Designing a minibinder against Cenarchaeum triosephosphate isomerase

The surface this binder covers spans two helices of triosephosphate isomerase from an unclassified Cenarchaeum, along with the loop at the end of the target's chain. Acidic side chains dot the patch, among polar and nonpolar neighbors. All structures here are computed, and each change in binding is a model's prediction about the interface rather than a measurement.

Target sequence: MLLINCKNYTNMSDNDTRNFVRGAHEVSRNSGTEIVISPPQHLLKWLTGLGINIMAQHVDTASPGSSTGHITPELLKNSGIYGTIINHSEHRIPPDDIKKTIHTLKELKMVSVVCTQSVDETIMCARMRPDYVAIEPPELIGTGKSISTQQPTLIRDARSGMNKLDTHTRLLCGAGIVNGRDVSAALRLGASGVLVASGVVKVDEPLQVLEELADVFVHQPEEK

Starting binder, 81 residues: GIEEFVRSLEGKLSEAQRKRIRILAGVRRRVRARARAGVRSTPAKIAPRMFERQYPRIFERARERLPPEETRRLRELIDAV

Backbone model:
Amino acid sequence: MLLINCKNYTNMSDNDTRNFVRGAHEVSRNSGTEIVISPPQHLLKWLTGLGINIMAQHVDTASPGSSTGHITPELLKNSGIYGTIINHSEHRIPPDDIKKTIHTLKELKMVSVVCTQSVDETIMCARMRPDYVAIEPPELIGTGKSISTQQPTLIRDARSGMNKLDTHTRLLCGAGIVNGRDVSAALRLGASGVLVASGVVKVDEPLQVLEELADVFVHQPEEK
Amino acid sequence: GIEEFVRSLEGKLSEAQRKRIRILAGVRRRVRARARAGVRSTPAKIAPRMFERQYPRIFERARERLPPEETRRLRELIDAV
């Protein structure tokens, strides 16, 4: 999986974001790579139906009904939203809320991506059996210095710790990913994919960077 | 055509390698269709760039497993898409 977290940057207009999603569909078709986009939350429903699975950046634990101002996963499901990121470093939540949210997403058949800051947190969250855990050391987020070059043992140790668990949870890694070499190194270290933000969305040619990252999966040997 | 030939490579190429060849054939087809239509939008530029990156790498890997005649036949079929 190649997961693009758009965050809430202002360099791309709503229409620029939509054109990026349309281009990402083409990149996905031309590489066979699963590309998922997590856009600014006001765009979620508007970006569905363009051939790319759309994820929320966060959901709340509130149920539908008397939940003014909360983002409920049930209503996002009704809009065709594929899943959500939770517990990103920019919006941390308590472990009990992580566990509750994973359970709700499973009942709704929505995909969960739980962000973590360390190997220990990765193992703790993987025990809750989300679809994905994305390890992102906070000191590398937004630096352009990738986890795969700066802290490769973090990816390997996370993979090794998760292998000791009886779970289907897959490992993503992120922080500082900016090119195909960063992605290739992450996959060799045991990640099943990457989470990328500014390295794709805050550059002059986001789709050309996306093409480079997606092409890594085209040429990677599959596991036996 | 290309699909029948790719199926004939079962046991010589992995399922993953055969899937990548089918993807490349699809990319070639999209490049040609858009060139004939004169489409110049941003999505139309993606397929040509990705074809140029994928084409040499797929054939480099194919040569590792296929005799030269089958590699040449595969290239002819992709080029004819």

The binder lays its second and third helices against the target. Each mutant carries one substitution and is compared with the reference, the best design up to that point.

What does Arg53Glu do in the binder's third helix?

Result: A large predicted loss. Arg53 rests against the target's Glu212 and Asp215, and with glutamate the model cannot place the binder with confidence. A negative charge beside these carboxylates is probably repelled.

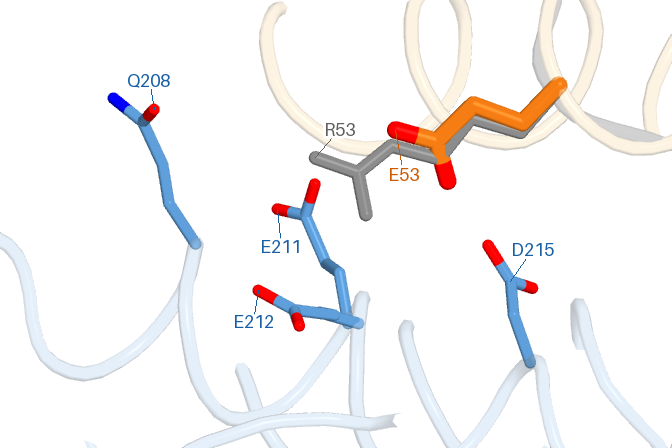
Arg53Glu laid onto the reference pose near target Glu211, Glu212 and Asp215, with the old side chain gray, the new one orange and target residues blue. Throughout, dashed lines are the polar contacts of just the one model drawn; the text counts only contacts that most of the models share.

How does Arg53Tyr fare?

Result: It underperforms badly in silico, again with no reliable binding position. Since a neutral side chain also fails, avoiding repulsion seems insufficient: the acidic patch apparently favors arginine's positive charge and reach.

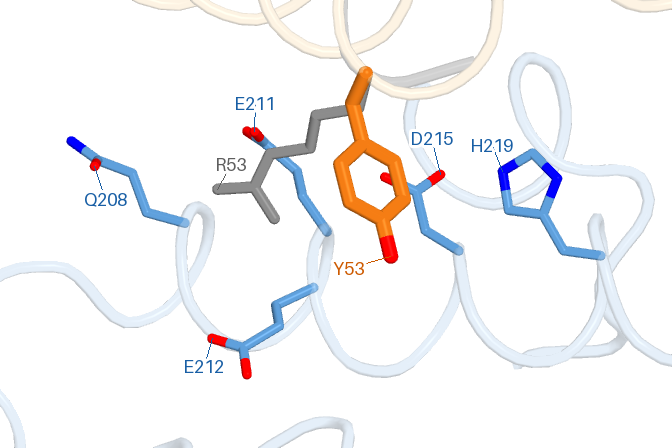
Arg53Tyr overlaid on the reference pose, with target Glu211, Glu212, Asp215 and His219.

What happens with Met50Leu, in the same helix?

Result: The substitution is predicted to be very harmful. Met50 bridges both target helices, touching Val27, Asn30, Ser31 and Glu211, while the mutant's placement is uncertain. Leucine is similarly nonpolar, so its shorter, branched shape may be the problem.

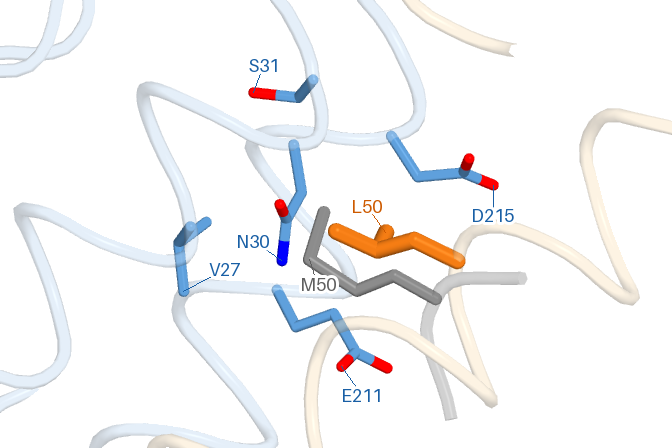
Met50Leu with target Val27, Asn30, Ser31, Glu211 and Asp215.

What is the effect of Val27Asp in the binder's second helix?

Result: The predicted loss is large. The binder's Val27 leans on the target's Asn30, and aspartate leaves no trustworthy model of the complex. Burying a charge there may be costly.

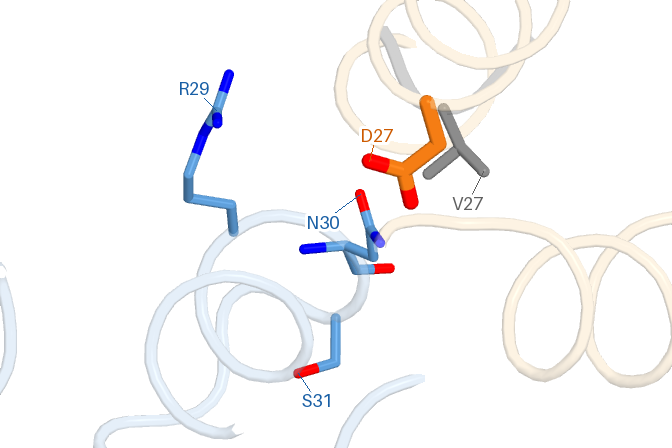
Val27Asp superimposed on the reference pose beside target Arg29, Asn30 and Ser31.

How does Met50Phe compare with the reference?

Result: It falls far short in silico, and the model settles on no clear arrangement. A rigid ring may not fit where methionine bends between the two target helices.

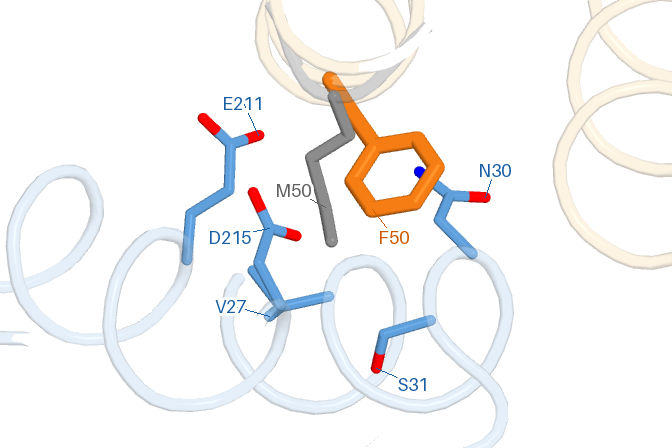
Met50Phe among target Val27, Asn30, Ser31, Glu211 and Asp215.

What follows from Gln54Ser in the third helix?

Result: A predicted gain, and Ser54 enters the reference. Gln54 hydrogen-bonds to the target's Asp215 and the backbone of Asn30, and touches Val218, whereas serine only grazes Asp215 and His219. Elsewhere, binder Pro43 meets target Glu26, and binder Arg61 stops resting on His219. The contacts do not readily explain the gain, though glutamine may crowd the site.

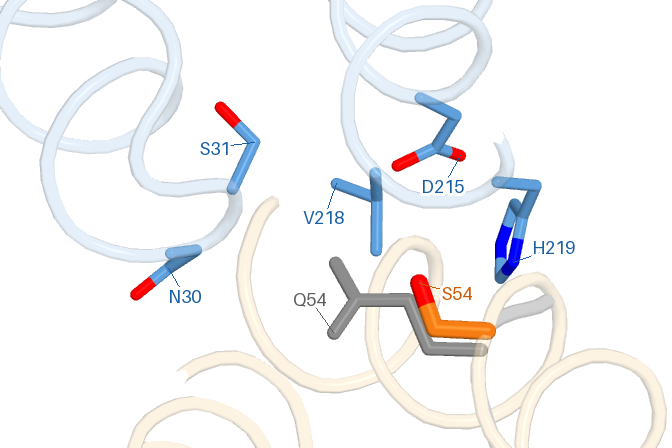
Gln54Ser with target Asn30, Asp215, Val218 and His219.

What does Arg61Met do, farther along that helix?

Result: This mutant underperforms in silico. Arg61 donates a hydrogen bond to the backbone of target His219, while methionine makes no lasting contact. Binder Arg20 picks up a contact with His219, but Pro43 leaves Glu26. The missing bond may matter in this setting.

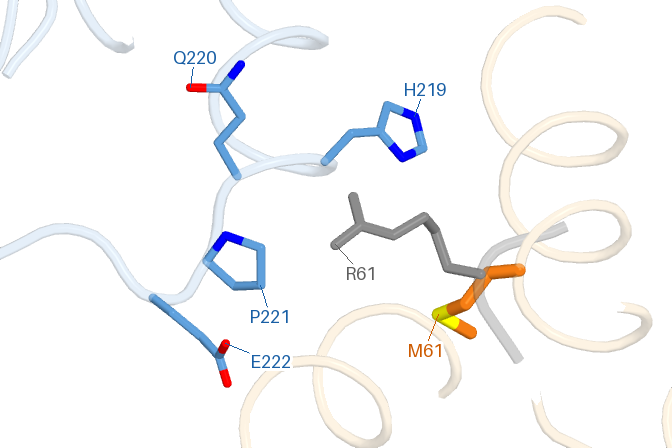
Arg61Met near target His219, Gln220, Pro221 and Glu222.

How is Met50Arg tolerated?

Result: A steep predicted loss, with no dependable docking. Arginine is long and flexible, but it brings a charge toward the target's Val27. Together, the substitutions at position 50 suggest a need for both a slender shape and nonpolar character.

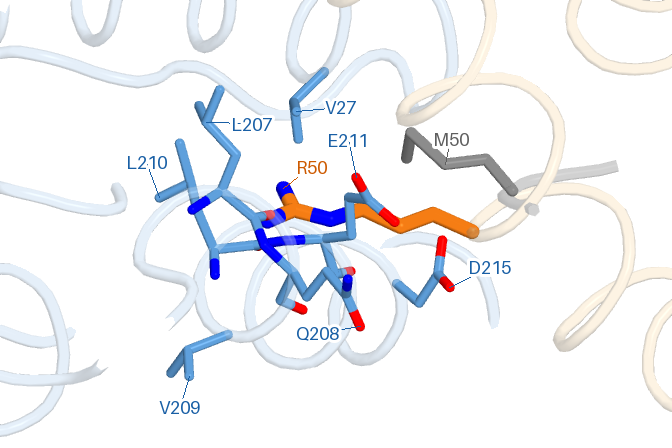
Met50Arg laid onto the reference pose near target Val27, Leu207, Glu211 and Asp215.

What about Ser14Tyr, in the loop before the binder's second helix?

Result: It is predicted to be severely harmful. Ser14 touches target Glu222, and the tyrosine mutant cannot be positioned reliably. The ring may be too bulky, or the binder may need serine to cap the start of its helix.

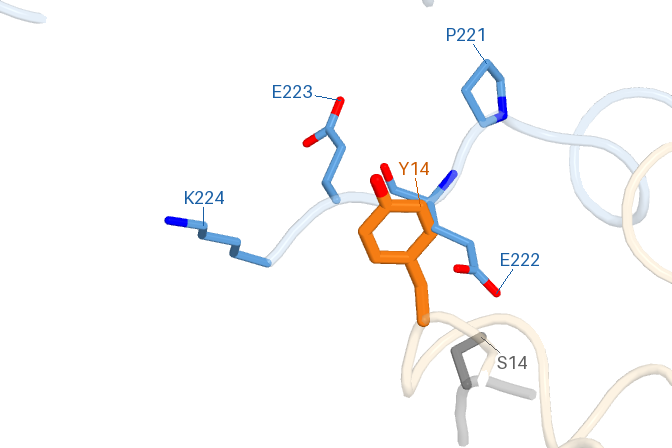
Ser14Tyr overlaid on the reference pose beside target Pro221, Glu222, Glu223 and Lys224.

What comes of Arg20Val in the second helix?

Result: The mutant heavily underperforms in silico, and its binding position is unresolved. Arg20 lies against target Val218 and hydrogen-bonds to the backbone of Val218 and Gln220. Valine's short side chain cannot donate such bonds, which likely anchor the binder where the target helix ends.

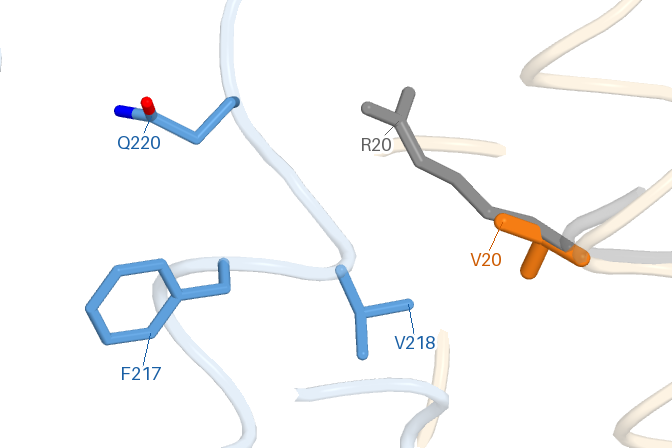
Arg20Val superimposed on the reference pose with target Phe217, Val218 and Gln220.

What does Ser54Asn change?

Result: It outperforms the reference in silico and is carried forward. Where serine only brushes the target's Asp215 and His219, asparagine hydrogen-bonds to both and rests on His219. Binder Ile58 also reaches Val218, although Arg53 stops lying against Asp215. An amide shorter than glutamine's seems to offer the reach this site suits.

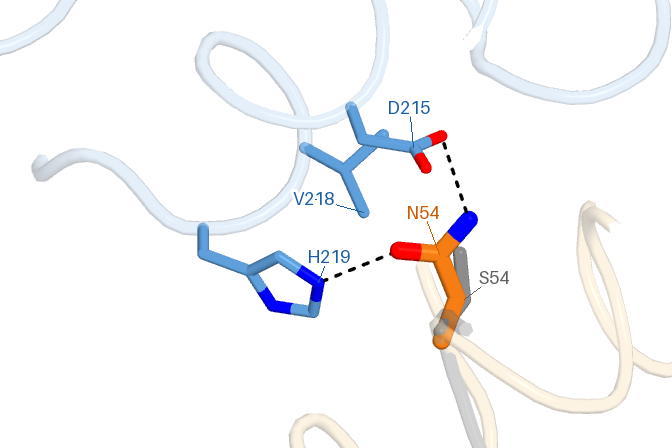
Ser54Asn with target Asp215, Val218 and His219.

How does Arg30Leu play out in the second helix?

Result: A large predicted loss. The binder's Arg30 hydrogen-bonds to the target's Asn30 and lies against Arg29, despite their like charges. Leucine makes only glancing contact with these residues and Glu26, while the contacts of binder Pro43 with Glu26 and Ile58 with Val218 disappear. Arginine's bond and reach apparently outweigh any repulsion.

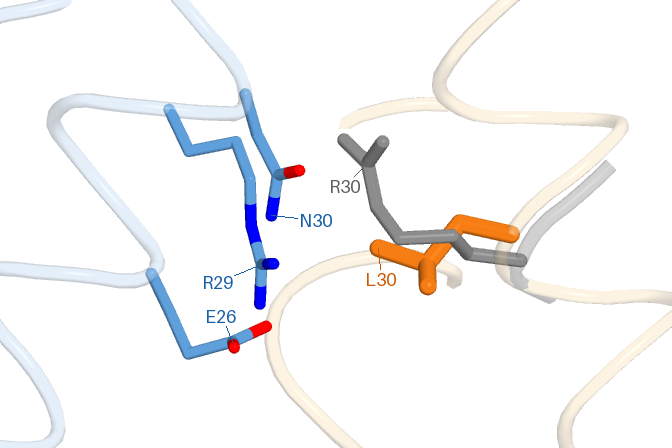
Arg30Leu facing target Glu26, Arg29 and Asn30.

What does Arg61Met do now that the reference has Asn54?

Result: This time it is predicted to be roughly harmless, and the reference keeps Arg61. The bond to the backbone of target His219 is again lost, and binder Ile58 leaves Val218. Asn54's own bond to His219 may make Arg61 less necessary than it is alongside Ser54.

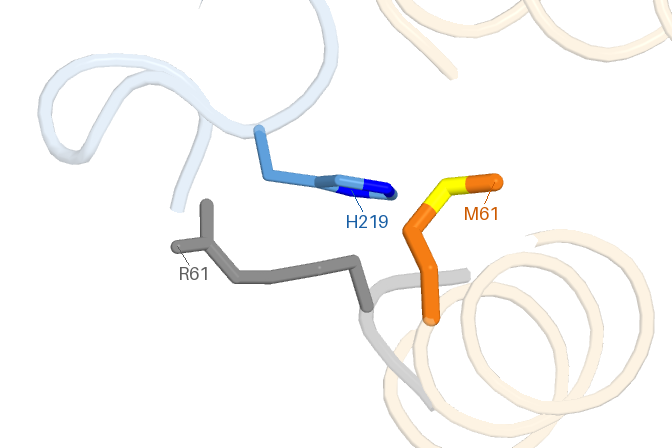
Arg61Met beside target His219.

What is the effect of Gln17Met, early in the second helix?

Result: The substitution is predicted to be helpful, and Met17 joins the reference. Gln17 has no consistent contact with the target, whereas methionine settles against Glu222. It plausibly covers the nonpolar stem of that glutamate.

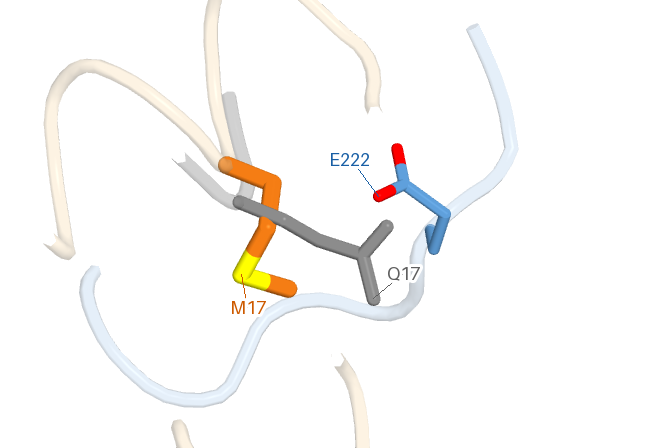
Gln17Met next to target Glu222.

How does Ala47Ser fare in the third helix?

Result: It brings a sharp predicted loss and leaves the complex uncertain. Ala47 only skims the target's Glu26 and Asn30, so its contacts explain little. A hydroxyl may be unwelcome in this spot, or serine may weaken the helix.

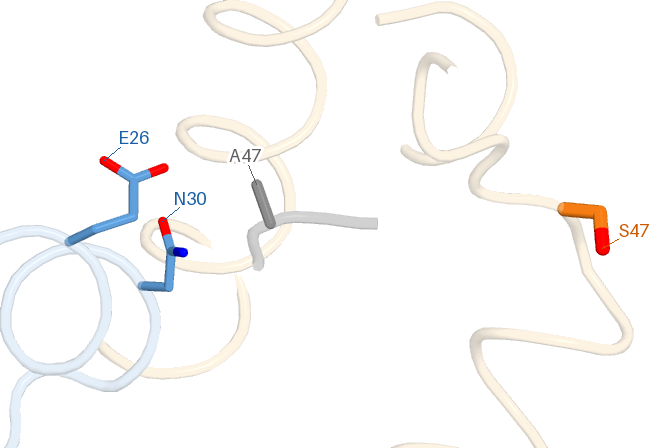
Ala47Ser laid onto the reference pose near target Glu26 and Asn30.

What happens with Ala16Leu in the second helix?

Result: The mutant underperforms in silico. Ala16 has no stable target contact in the reference, while leucine reaches Glu222 and binder Arg49 gains a contact with Gln208. However, Pro43 parts from target Glu26 and Asn54 from Val218. Added bulk at this edge may shift the binder at the expense of other contacts.

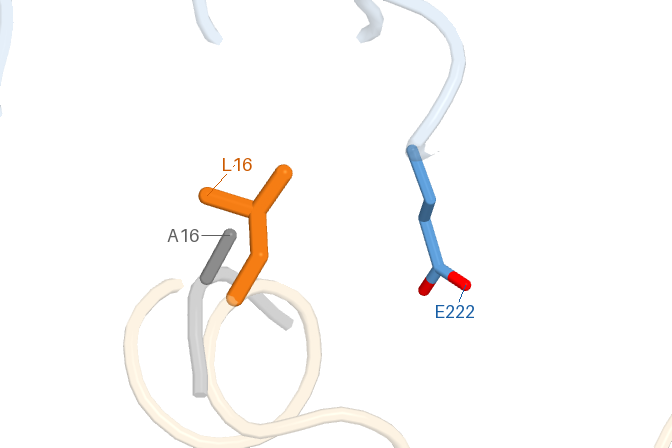
Ala16Leu next to target Glu222.

The best design overall carries Gln17Met and Gln54Asn, the latter reached by way of serine. It far outperforms the starting binder in silico, and its interface is modelled with confidence.

Final binder: GIEEFVRSLEGKLSEAMRKRIRILAGVRRRVRARARAGVRSTPAKIAPRMFERNYPRIFERARERLPPEETRRLRELIDAV

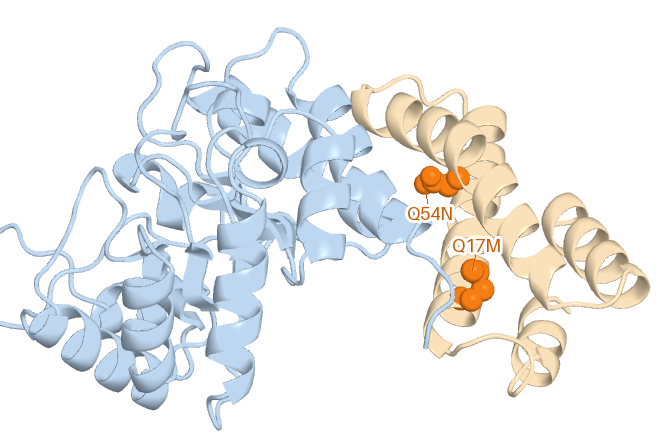
The whole final complex, with the target pale blue, the binder pale orange and side chains that differ from the start as orange spheres.

So what does this target want from a binder? At the center, the predictions favor slender, nonpolar Met50 against the target's Val27, Asn30 and Glu211, with binder Val27 and a small Ala47 nearby. They favor positive charge opposite the acidic helix, where Arg53 ends up forming salt bridges with Glu211 and Asp215. Binder Ile23, Ile46, Arg34 and Arg49 also contribute contacts, but their roles are untested.

The predictions also favor well-placed hydrogen bonding from the binder: Arg20 to the backbone of target Val218 and Gln220, Arg30 to Asn30, and Asn54 to Asp215 and His219. Arg61 appears more dispensable once Asn54 is present. Beside the target's Glu222, the preferred combination is Ser14, Ala16 and Met17.

The changes predicted to hurt, and so to avoid, are an acidic or aromatic residue at binder position 53, a branched, aromatic or charged one at 50, a negative charge at 27, a hydroxyl at 47, shorter nonpolar side chains at 20 and 30, and extra bulk at 14 and 16.